Engineer: A loop tyrosine, set between a proline and a glycine, marks our site on a bacterial acyl-CoA thioesterase. The target sequence is: MEGKKPGESSVESRYLLMPHQANPYGTAFGGVIMAWIDMIASMAAQRHSGKEVVTASIDSLIFKEPIYVGDHVVLKASVNYAGRTSMEVGVRVIREDPYKHEQVTATTSHLTFVALDENKRPTAVAAVLPETADEKRRYENAKLRVQARKEMLRKIK

The binder is a nanobody of 125 residues, starting as: QVQLVESGGGSVQAGGSLRLSCVASGDTSKLDYAGWFRQAPGKEREGVAALRIDYGAAYYADSVKGRFTVSLDNAKNTVYLQMNSLKPEDTALYYCAAREPPSSDNRYGPGTAYWGQGTQVTVSA

Modelled complex:
Amino acid sequence: MEGKKPGESSVESRYLLMPHQANPYGTAFGGVIMAWIDMIASMAAQRHSGKEVVTASIDSLIFKEPIYVGDHVVLKASVNYAGRTSMEVGVRVIREDPYKHEQVTATTSHLTFVALDENKRPTAVAAVLPETADEKRRYENAKLRVQARKEMLRKIK
Amino acid sequence: QVQLVESGGGSVQAGGSLRLSCVASGDTSKLDYAGWFRQAPGKEREGVAALRIDYGAAYYADSVKGRFTVSLDNAKNTVYLQMNSLKPEDTALYYCAAREPPSSDNRYGPGTAYWGQGTQVTVSA
């Protein structure tokens, strides 16, 4: 199976935060943002694998910036690393104030997806072949995260 | 401190119109957001319309877009909700809310939210 570049899985989405998606402070419900993160990450995993995918895990999410009603929310995702049947997807969430023309990263997230065959069983995926320095850094950091997750699960049992 | 008082609720037949008012008093200089929420019996409170005060930009829930209009009269410190083409599903207790943003030094903290006591809107078939 021939490897794929991170750029081949890249996906971008843009949303407008609406009043019914916010709490009384006018800030986004975390669950709305998490649903958007899961959706865009699944699309990146689908593009990489060419297969149906399922969310295996989502790493903890820390909002560094609030997102307000009327903000544009830009999400960017790509597959950082692939194991045999699994893919780690990185998602960057950007808050844009369209009136001040200001952007800030509100959070980053990492998710693990498993590719499925027609019988809903885990199936092999292409390796990721990072090219740029940033892609190589994300690849190596993803390997560290995969190792850390495996070690944690082994110890918690 | 900011206090919010709603008025303008009442009963109306489907297809009718109402205009809600929310008068703000106290130190309103830091408010950057005002909005309307509603709660029908047995349901969660939901955001209906919001106004980014600094920009005058209005946003609406899909269920009311095209029928409701939020506006601000700065001279009277009053936020309005004009409700047209009312439906029985719009029956709810309507609340005004406003926000002071967190300080620039603590932008991750919540701001301060203020609420009115609500005004009842009843739409009969």
């Amino acid at each position: 199976m021939e490897g794929k570049k991170p750029g081949e899985s890249s996906v971008e989405s843009r949303y407008l935060l609406m009043p019914h998606q916010a709490n009384p402070y006018g800030t986004a419900f975390g669950g709305v943002i998490m649903a958007w993160i899961d959706m865009i990450a699944s699309m990146a995993a689908q593009r990489h694998s060419g297969k149906e995918v399922v969310t295996a895990s989502i790493d903890s999410l820390i909002f560094k910036e609030p997102i307000y009603v009327g903000d544009h929310v830009v999400l960017k995702a790509s597959v950082n690393y692939a194991g045999r049947t699994s893919m780690e997807v990185g998602v960057r969430v950007i808050r844009e104030d369209p009136y001040k023309h200001e952007q800030v990263t509100a959070t980053t997230s990492h998710l693990t997806f498993v590719a499925l065959d027609e019988n809903k069983r885990p199936t092999a995926v292409a390796a990721v072949l990072p090219e740029t320095a940033d892609e190589k850094r994300r690849y190596e950091n993803a390997k560290l995260r995969v190792q850390a997750r495996k070690e944690m699960l082994r110890k918690i049992k | 401190q900011v206090q919010l008082v709603e008025s303008g609720g009442g009963s109306v037949q489907a297809g009718g119109s109402l205009r809600l008012s929310c008068v703000a008093s106290g130190d309103t200089s830091k408010l950057d957001y005002a909005g309307w929420f509603r709660q029908a019996p047995g349901k969660e409170r939901e955001g209906v319309a919001a106004l980014r005060i600094d920009y005058g930009a209005a946003y609406y829930a899909d269920s009311v877009k095209g029928r409701f209009t939020v506006s601000l009269d700065n001279a009277k410190n009053t936020v309005y909700l004009q409700m047209n083409s009312l439906k029985p599903e719009d029956t709810a207790l309507y609340y005004c809310a406003a926000r002071e943003p967190p300080s620039s030094d603590n932008r991750y903290g919540p701001g301060t939210a203020y609420w009115g006591q609500g005004t009842q809107v009843t739409v009969s078939a």

Analyst: Every structure and binding effect here is computed, so treat each as a plausible estimate and none as a measurement. Numbering runs sequentially along each chain, without an antibody scheme. At the start, the binder's CDR2 lies against target V69, G70, D71, D97 and Y99. CDR1 meets target G26 and V69, CDR3 reaches Y25, K64, E65 and Y68, and the framework rests on H20, N23 and P24. Each candidate is compared with the reference, the best design so far.

Engineer: With Y33F+Y108N, does the binder become less sticky toward the target?

Analyst: Yes, it is predicted to be far less sticky. In the reference, binder Y33 rests on target G26 and V69, while binder Y108 lies along K64 and E65 and hydrogen bonds to the K64 backbone. The candidate has no reliable placement, and I cannot tell whether the missing hydroxyl at 33 or the missing ring at 108 matters more.

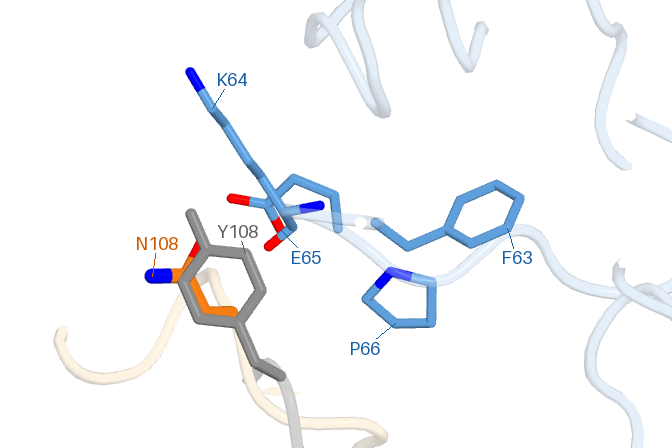
Binder Y108N beside target K64 and E65, with the old side chain gray, the new one orange and target residues blue. The close-ups each come from a single predicted structure, whose polar contacts are dashed; the text counts only contacts that most of the models share.

Engineer: Claim: A57P+R99S is a better binder than the reference. Agree or disagree?

Analyst: Disagree; it is expected to bind far worse. Binder A57 touches target Y99, and binder R99 lies against target Y25 and Y68, hydrogen bonding to the Y25 backbone. The new contacts are uncertain. Serine may lack the reach, or proline may distort CDR2.

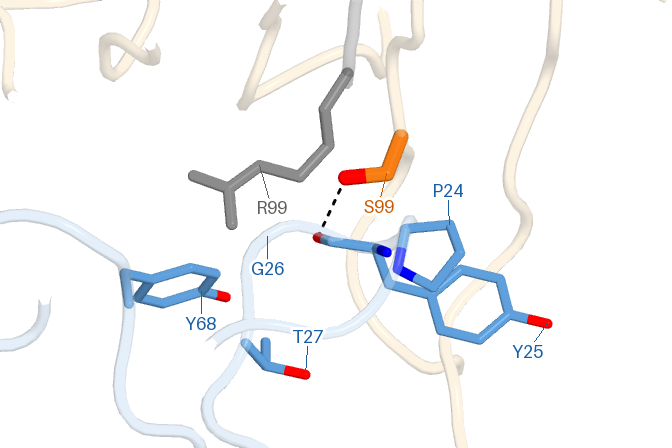
Binder R99S near target Y25, G26 and Y68.

Engineer: Choose one label for R52W+Y108K: beneficial, detrimental or neutral.

Analyst: Detrimental, by a large predicted margin. Binder R52 forms a salt bridge with target D71 and a hydrogen bond to the V69 backbone. Tryptophan cannot supply that charge, and lysine at 108 removes the ring beside target K64 and E65. Either could be why no convincing complex emerges.

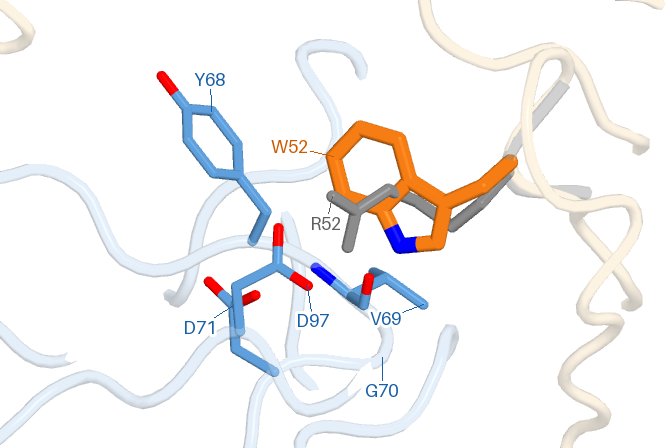
Binder R52W, laid onto the reference pose, near target V69, G70 and D71.

Engineer: Is Y55F+T112V worse at binding than the reference?

Analyst: Yes, it is modelled as worse. Binder Y55 hydrogen bonds to target D97 and leans on Y99 and K100, whereas binder T112 only grazes target Y25. Losing the hydroxyl that faces the aspartate is a plausible cause, but the mutations come together and the new arrangement is unclear.

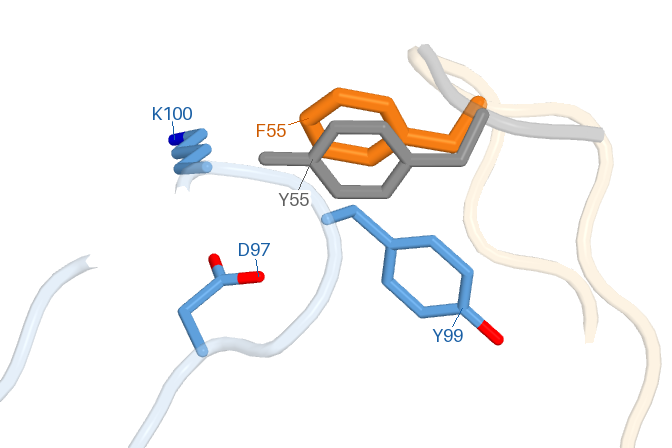
Binder Y55F beside target D97, Y99 and K100.

Engineer: Does Y55F+Y59F make the binder less sticky?

Analyst: Yes, less sticky in the prediction. Binder Y59 covers target L16, P19, V69 and G70 and hydrogen bonds to Y99. The phenylalanines keep the rings but can make neither that bond nor the one from position 55 to target D97. Polar contacts from CDR2 may therefore matter, though there is no dependable pose to confirm it.

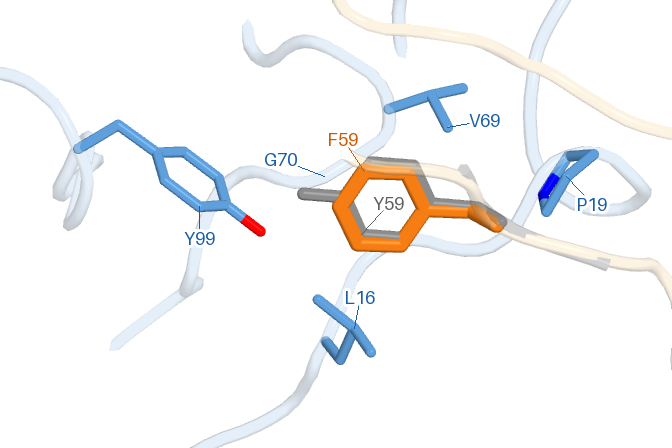
Binder Y59F among target L16, P19, V69, G70 and Y99.

Engineer: I propose that Y55R+A57R binds better than the reference. Do you agree?

Analyst: I agree, it is predicted to bind better, and it becomes the reference. Where tyrosine offered a hydrogen bond to target D97, binder R55 forms salt bridges with D71 and D97 and bonds to the G70 backbone, still touching Y99. Binder R57 rests on target Y99, as alanine did, and binder Y59 loses its hydrogen bond to that residue. Matching the acidic patch with positive charge is the likely benefit, although neither arginine is tested alone here.

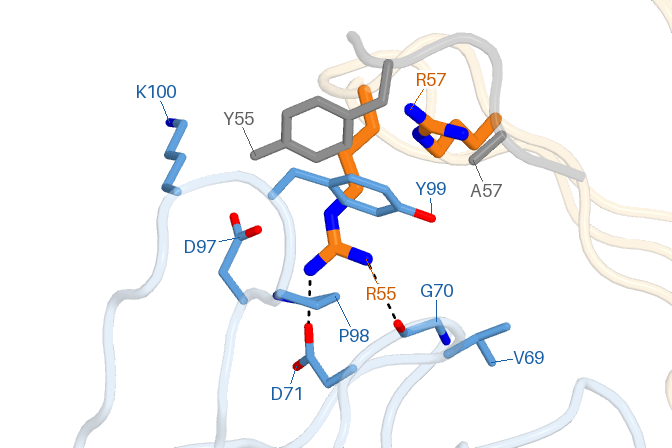
Binder Y55R+A57R near target G70, D71, D97 and Y99.

Engineer: Is Y33W beneficial, detrimental or neutral?

Analyst: Strongly detrimental, as computed. Binder Y33 touches target G26 and V69, but tryptophan keeps only G26. This mutation stands alone, so the loss belongs to it. I infer that the larger ring fits poorly between those two target loops.

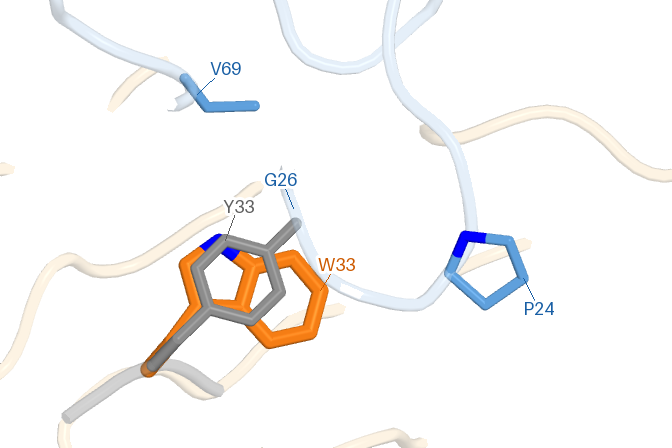
Binder Y33W beside target P24, G26 and V69.

Engineer: Does Y33W+R55Y bind worse than the reference?

Analyst: Yes, far worse by prediction. Binder W33 again misses target V69, and tyrosine at 55 trades the salt bridges for a hydrogen bond to D97. Binder R99 also lets go of target Y25. Binder R57 gains a hydrogen bond to target Y99 and binder Y59 regains L16, but these apparently do not compensate.

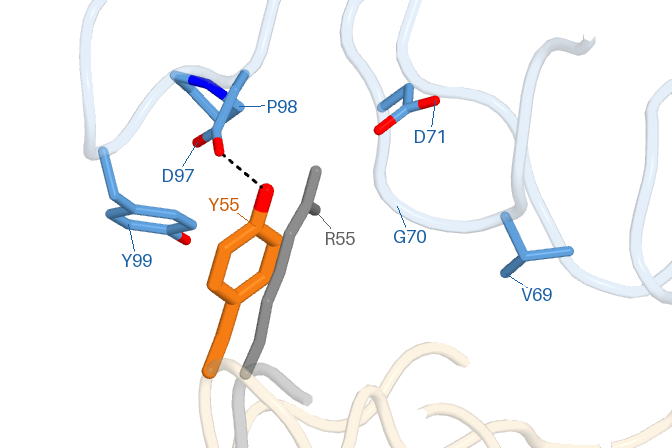
Binder R55Y near target D71, D97 and Y99.

Engineer: With Y59N, is the binder less sticky?

Analyst: Yes, its expected binding is much weaker. In the reference, the ring of binder Y59 lies over target P19, V69 and G70. With asparagine, the nanobody cannot be placed with confidence. A short polar side chain probably cannot cover this largely nonpolar surface.

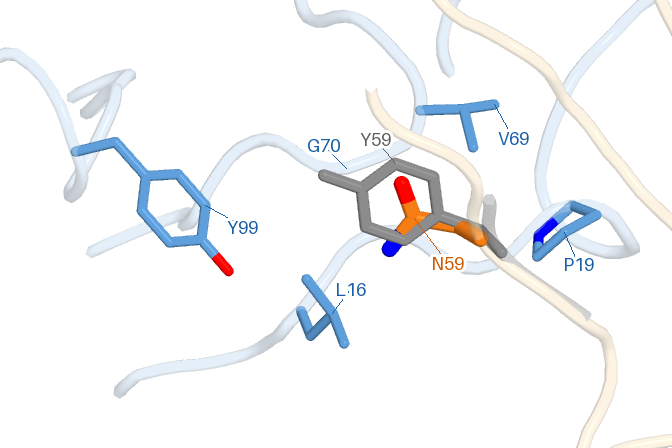
Binder Y59N beside target P19, V69 and G70.

Engineer: Claim: P110S improves on the reference. Agree or disagree?

Analyst: Disagree; predicted binding is about equal, so the reference stays. Serine touches target Y25 just as proline does, which suggests that this contact does not depend on proline's rigid ring.

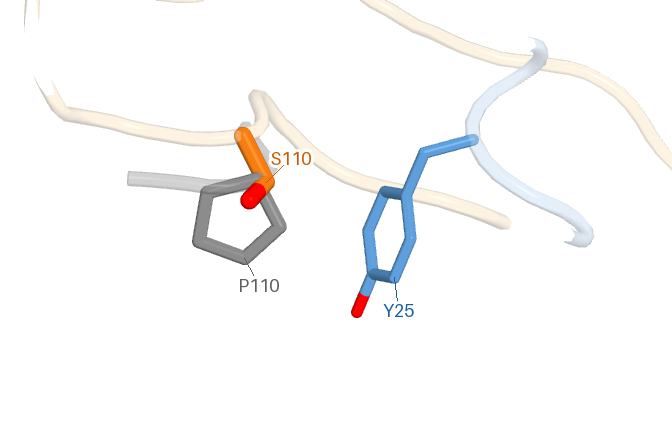
Binder P110S next to target Y25.

Engineer: Which label fits A113L: beneficial, detrimental or neutral?

Analyst: Beneficial in the prediction, and L113 joins R55 and R57 in the reference. Alanine reaches only target Y25, while leucine spans P24 and Y25. Elsewhere, binder D62 picks up target M18, binder F37 leaves N23, and binder R99 leaves Y68. The branched hydrocarbon probably helps by covering more of the neighbouring proline and tyrosine rings.

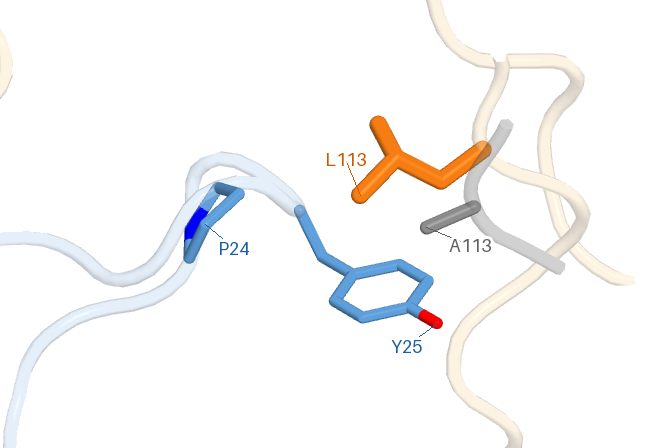
Binder A113L beside target P24 and Y25.

Engineer: Is R52L+R107N a worse binder than the reference?

Analyst: Yes, it is computed to be far worse. Binder R52 pairs with target D71 and bonds to the V69 backbone, and binder R107 pairs with target E65. Neutral replacements cannot keep those salt bridges, and no trustworthy pose remains. How the cost divides between them is unknown.

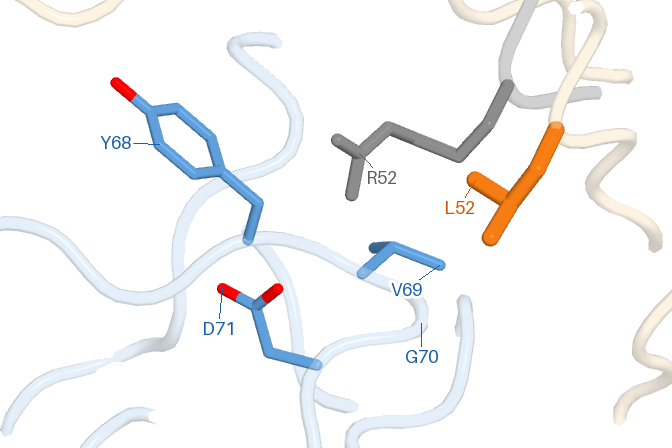
Binder R52L near target V69, G70 and D71.

Engineer: Does the binder lose stickiness with R52F+R55L?

Analyst: Yes, the predicted loss is large. These binder arginines together engage target D71, D97 and the backbone of V69 and G70. The candidate's placement is unresolved, but phenylalanine and leucine side chains offer neither charge nor hydrogen bond donors, so they presumably leave the acidic patch without partners.

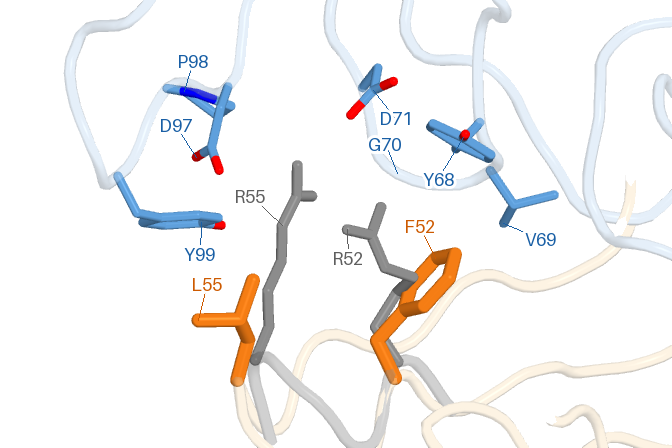
Binder R52F+R55L, laid onto the reference pose, near target V69, G70, D71 and D97.

Engineer: Suppose I say R55T+L113P binds better than the reference. Do you agree?

Analyst: I disagree; it is modelled to bind far worse. Threonine at 55 makes no lasting contact, giving up target G70, D71, D97 and Y99. Proline at 113 keeps target Y25 but loses P24. Binder F37 and R99 recover target N23 and Y68 respectively, which seems a poor return for shortening both side chains.

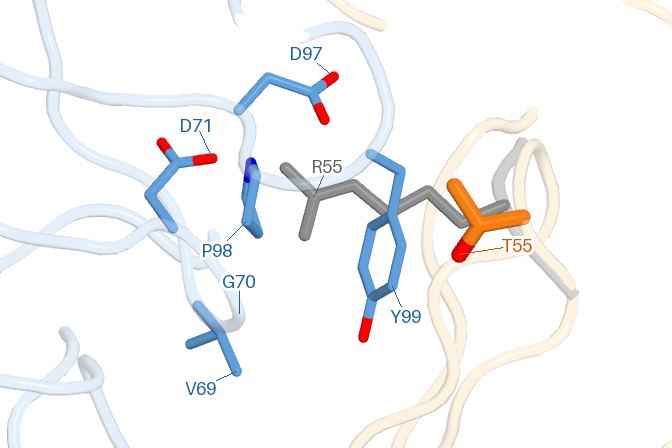
Binder R55T near target G70, D71, D97 and Y99.

Engineer: Pick a label for A34V+P110S: beneficial, detrimental or neutral.

Analyst: Beneficial, as predicted, and both mutations enter the reference. The contacts do not explain it: binder position 34 has no stable contact with the target before or after, and 110 stays against target Y25. Since P110S alone is neutral on an earlier reference, valine may help by supporting the neighbouring binder Y33, but a joint effect is also possible.

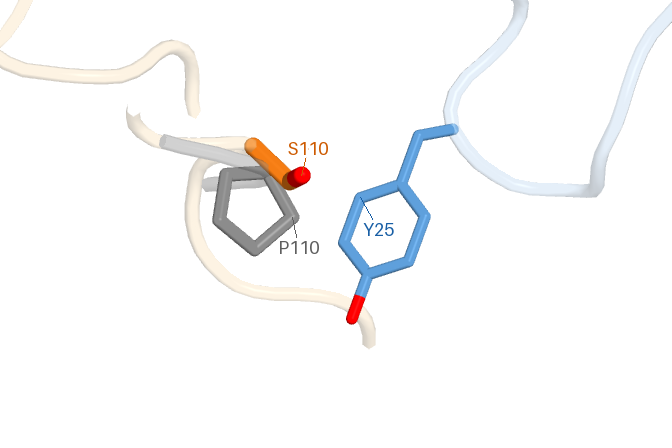
Binder P110S beside target Y25.

Engineer: Is R57A+L113A worse at binding than the reference?

Analyst: Yes, it is expected to be far worse. Binder R57 rests against target Y99, which alanine only brushes. Alanine at 113 keeps target Y25 but gives up P24, and binder D62 loses target M18. That fits the earlier gain from leucine, while the share due to position 57 remains open.

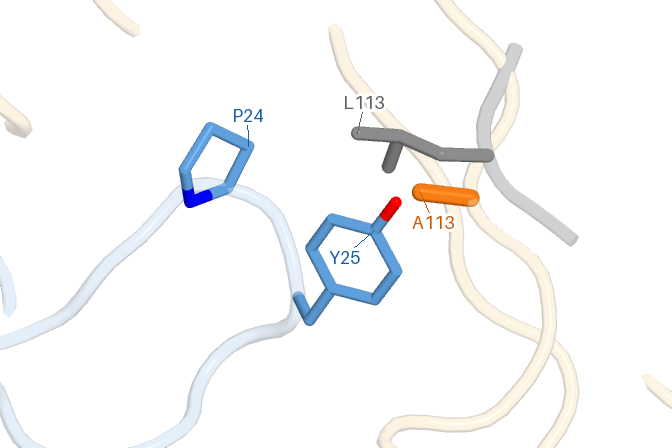
Binder L113A next to target P24 and Y25.

Engineer: With Y108F, does the binder become less sticky?

Analyst: No, it is predicted to be about as sticky, and the reference keeps tyrosine. By now binder Y108 only skims target F63, whereas phenylalanine settles against K64 and E65. The added contact brings no clear benefit, and the hydroxyl seems dispensable in this setting.

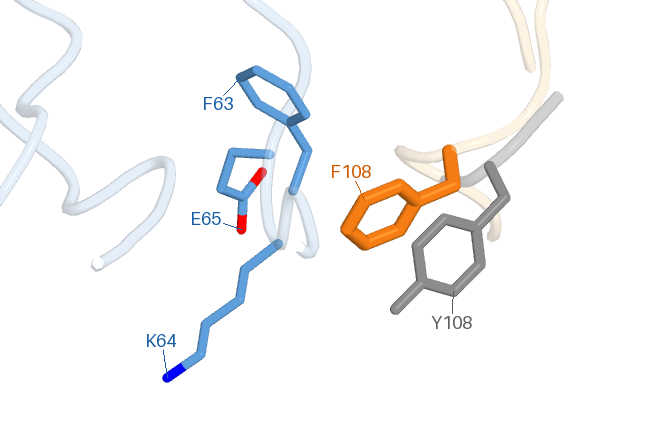
Binder Y108F near target F63, K64 and E65.

Engineer: Claim: Y59L+L113M is a better binder than the reference. Agree or disagree?

Analyst: Disagree; its computed binding is far worse, and the nanobody shifts. Leucine at 59 keeps target P19 but exchanges V69 and G70 for M18. Methionine at 113 meets target Y68 in place of P24 and Y25. Binder Y33 slides from target Y25, G26 and V69 to G70, while binder F37 and E44 pick up target G26 and P24. Side chain shape probably matters as well as hydrophobicity, though either mutation could drive the shift.

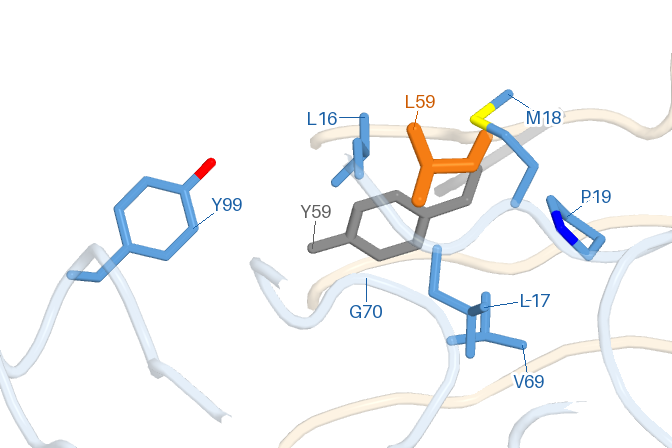
Binder Y59L among target M18, P19, V69 and G70.

Engineer: Which design comes out best overall?

Analyst: The one carrying A34V+Y55R+A57R+P110S+A113L. It is predicted to bind far better than the start, with a confidently modelled interface. Its sequence is: QVQLVESGGGSVQAGGSLRLSCVASGDTSKLDYVGWFRQAPGKEREGVAALRIDRGRAYYADSVKGRFTVSLDNAKNTVYLQMNSLKPEDTALYYCAAREPPSSDNRYGSGTLYWGQGTQVTVSA

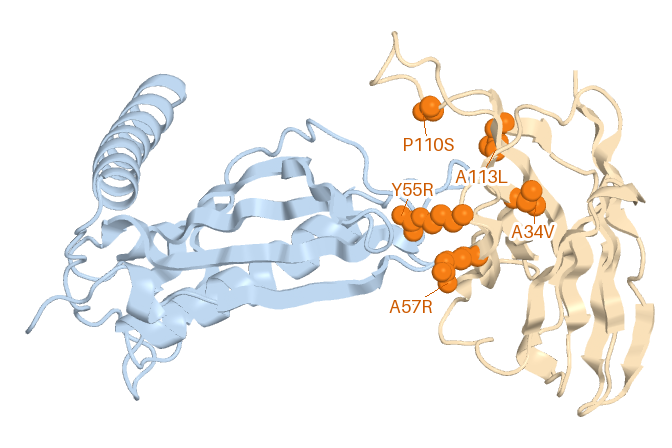
The final complex, with the target pale blue, the binder pale orange and side chains that differ from the start as orange spheres.

Engineer: What does this target want from a binder?

Analyst: The predictions favor long, positively charged side chains facing target D71 and D97, supplied by binder R52 and R55, which also hydrogen bond to the nearby backbone. They favor leucine at binder 113 across target P24 and Y25, and tyrosines at 33 and 59, the first against target Y25, G26 and V69, the second over P19, V69 and G70. Binder R57 on target Y99 and binder R99 on target Y25 look worth keeping, though they change only alongside other mutations. Binder V34 comes with a gain that remains unexplained, and framework contacts such as F37 and W115 on target P24 are untested.

There appears to be room for proline or serine at binder 110, and tyrosine or phenylalanine at 108. The predictions argue against removing the charges that face the acidic patch, enlarging 33 to tryptophan, replacing the ring at 59 with a smaller side chain, or giving up the reach from 113 to target P24.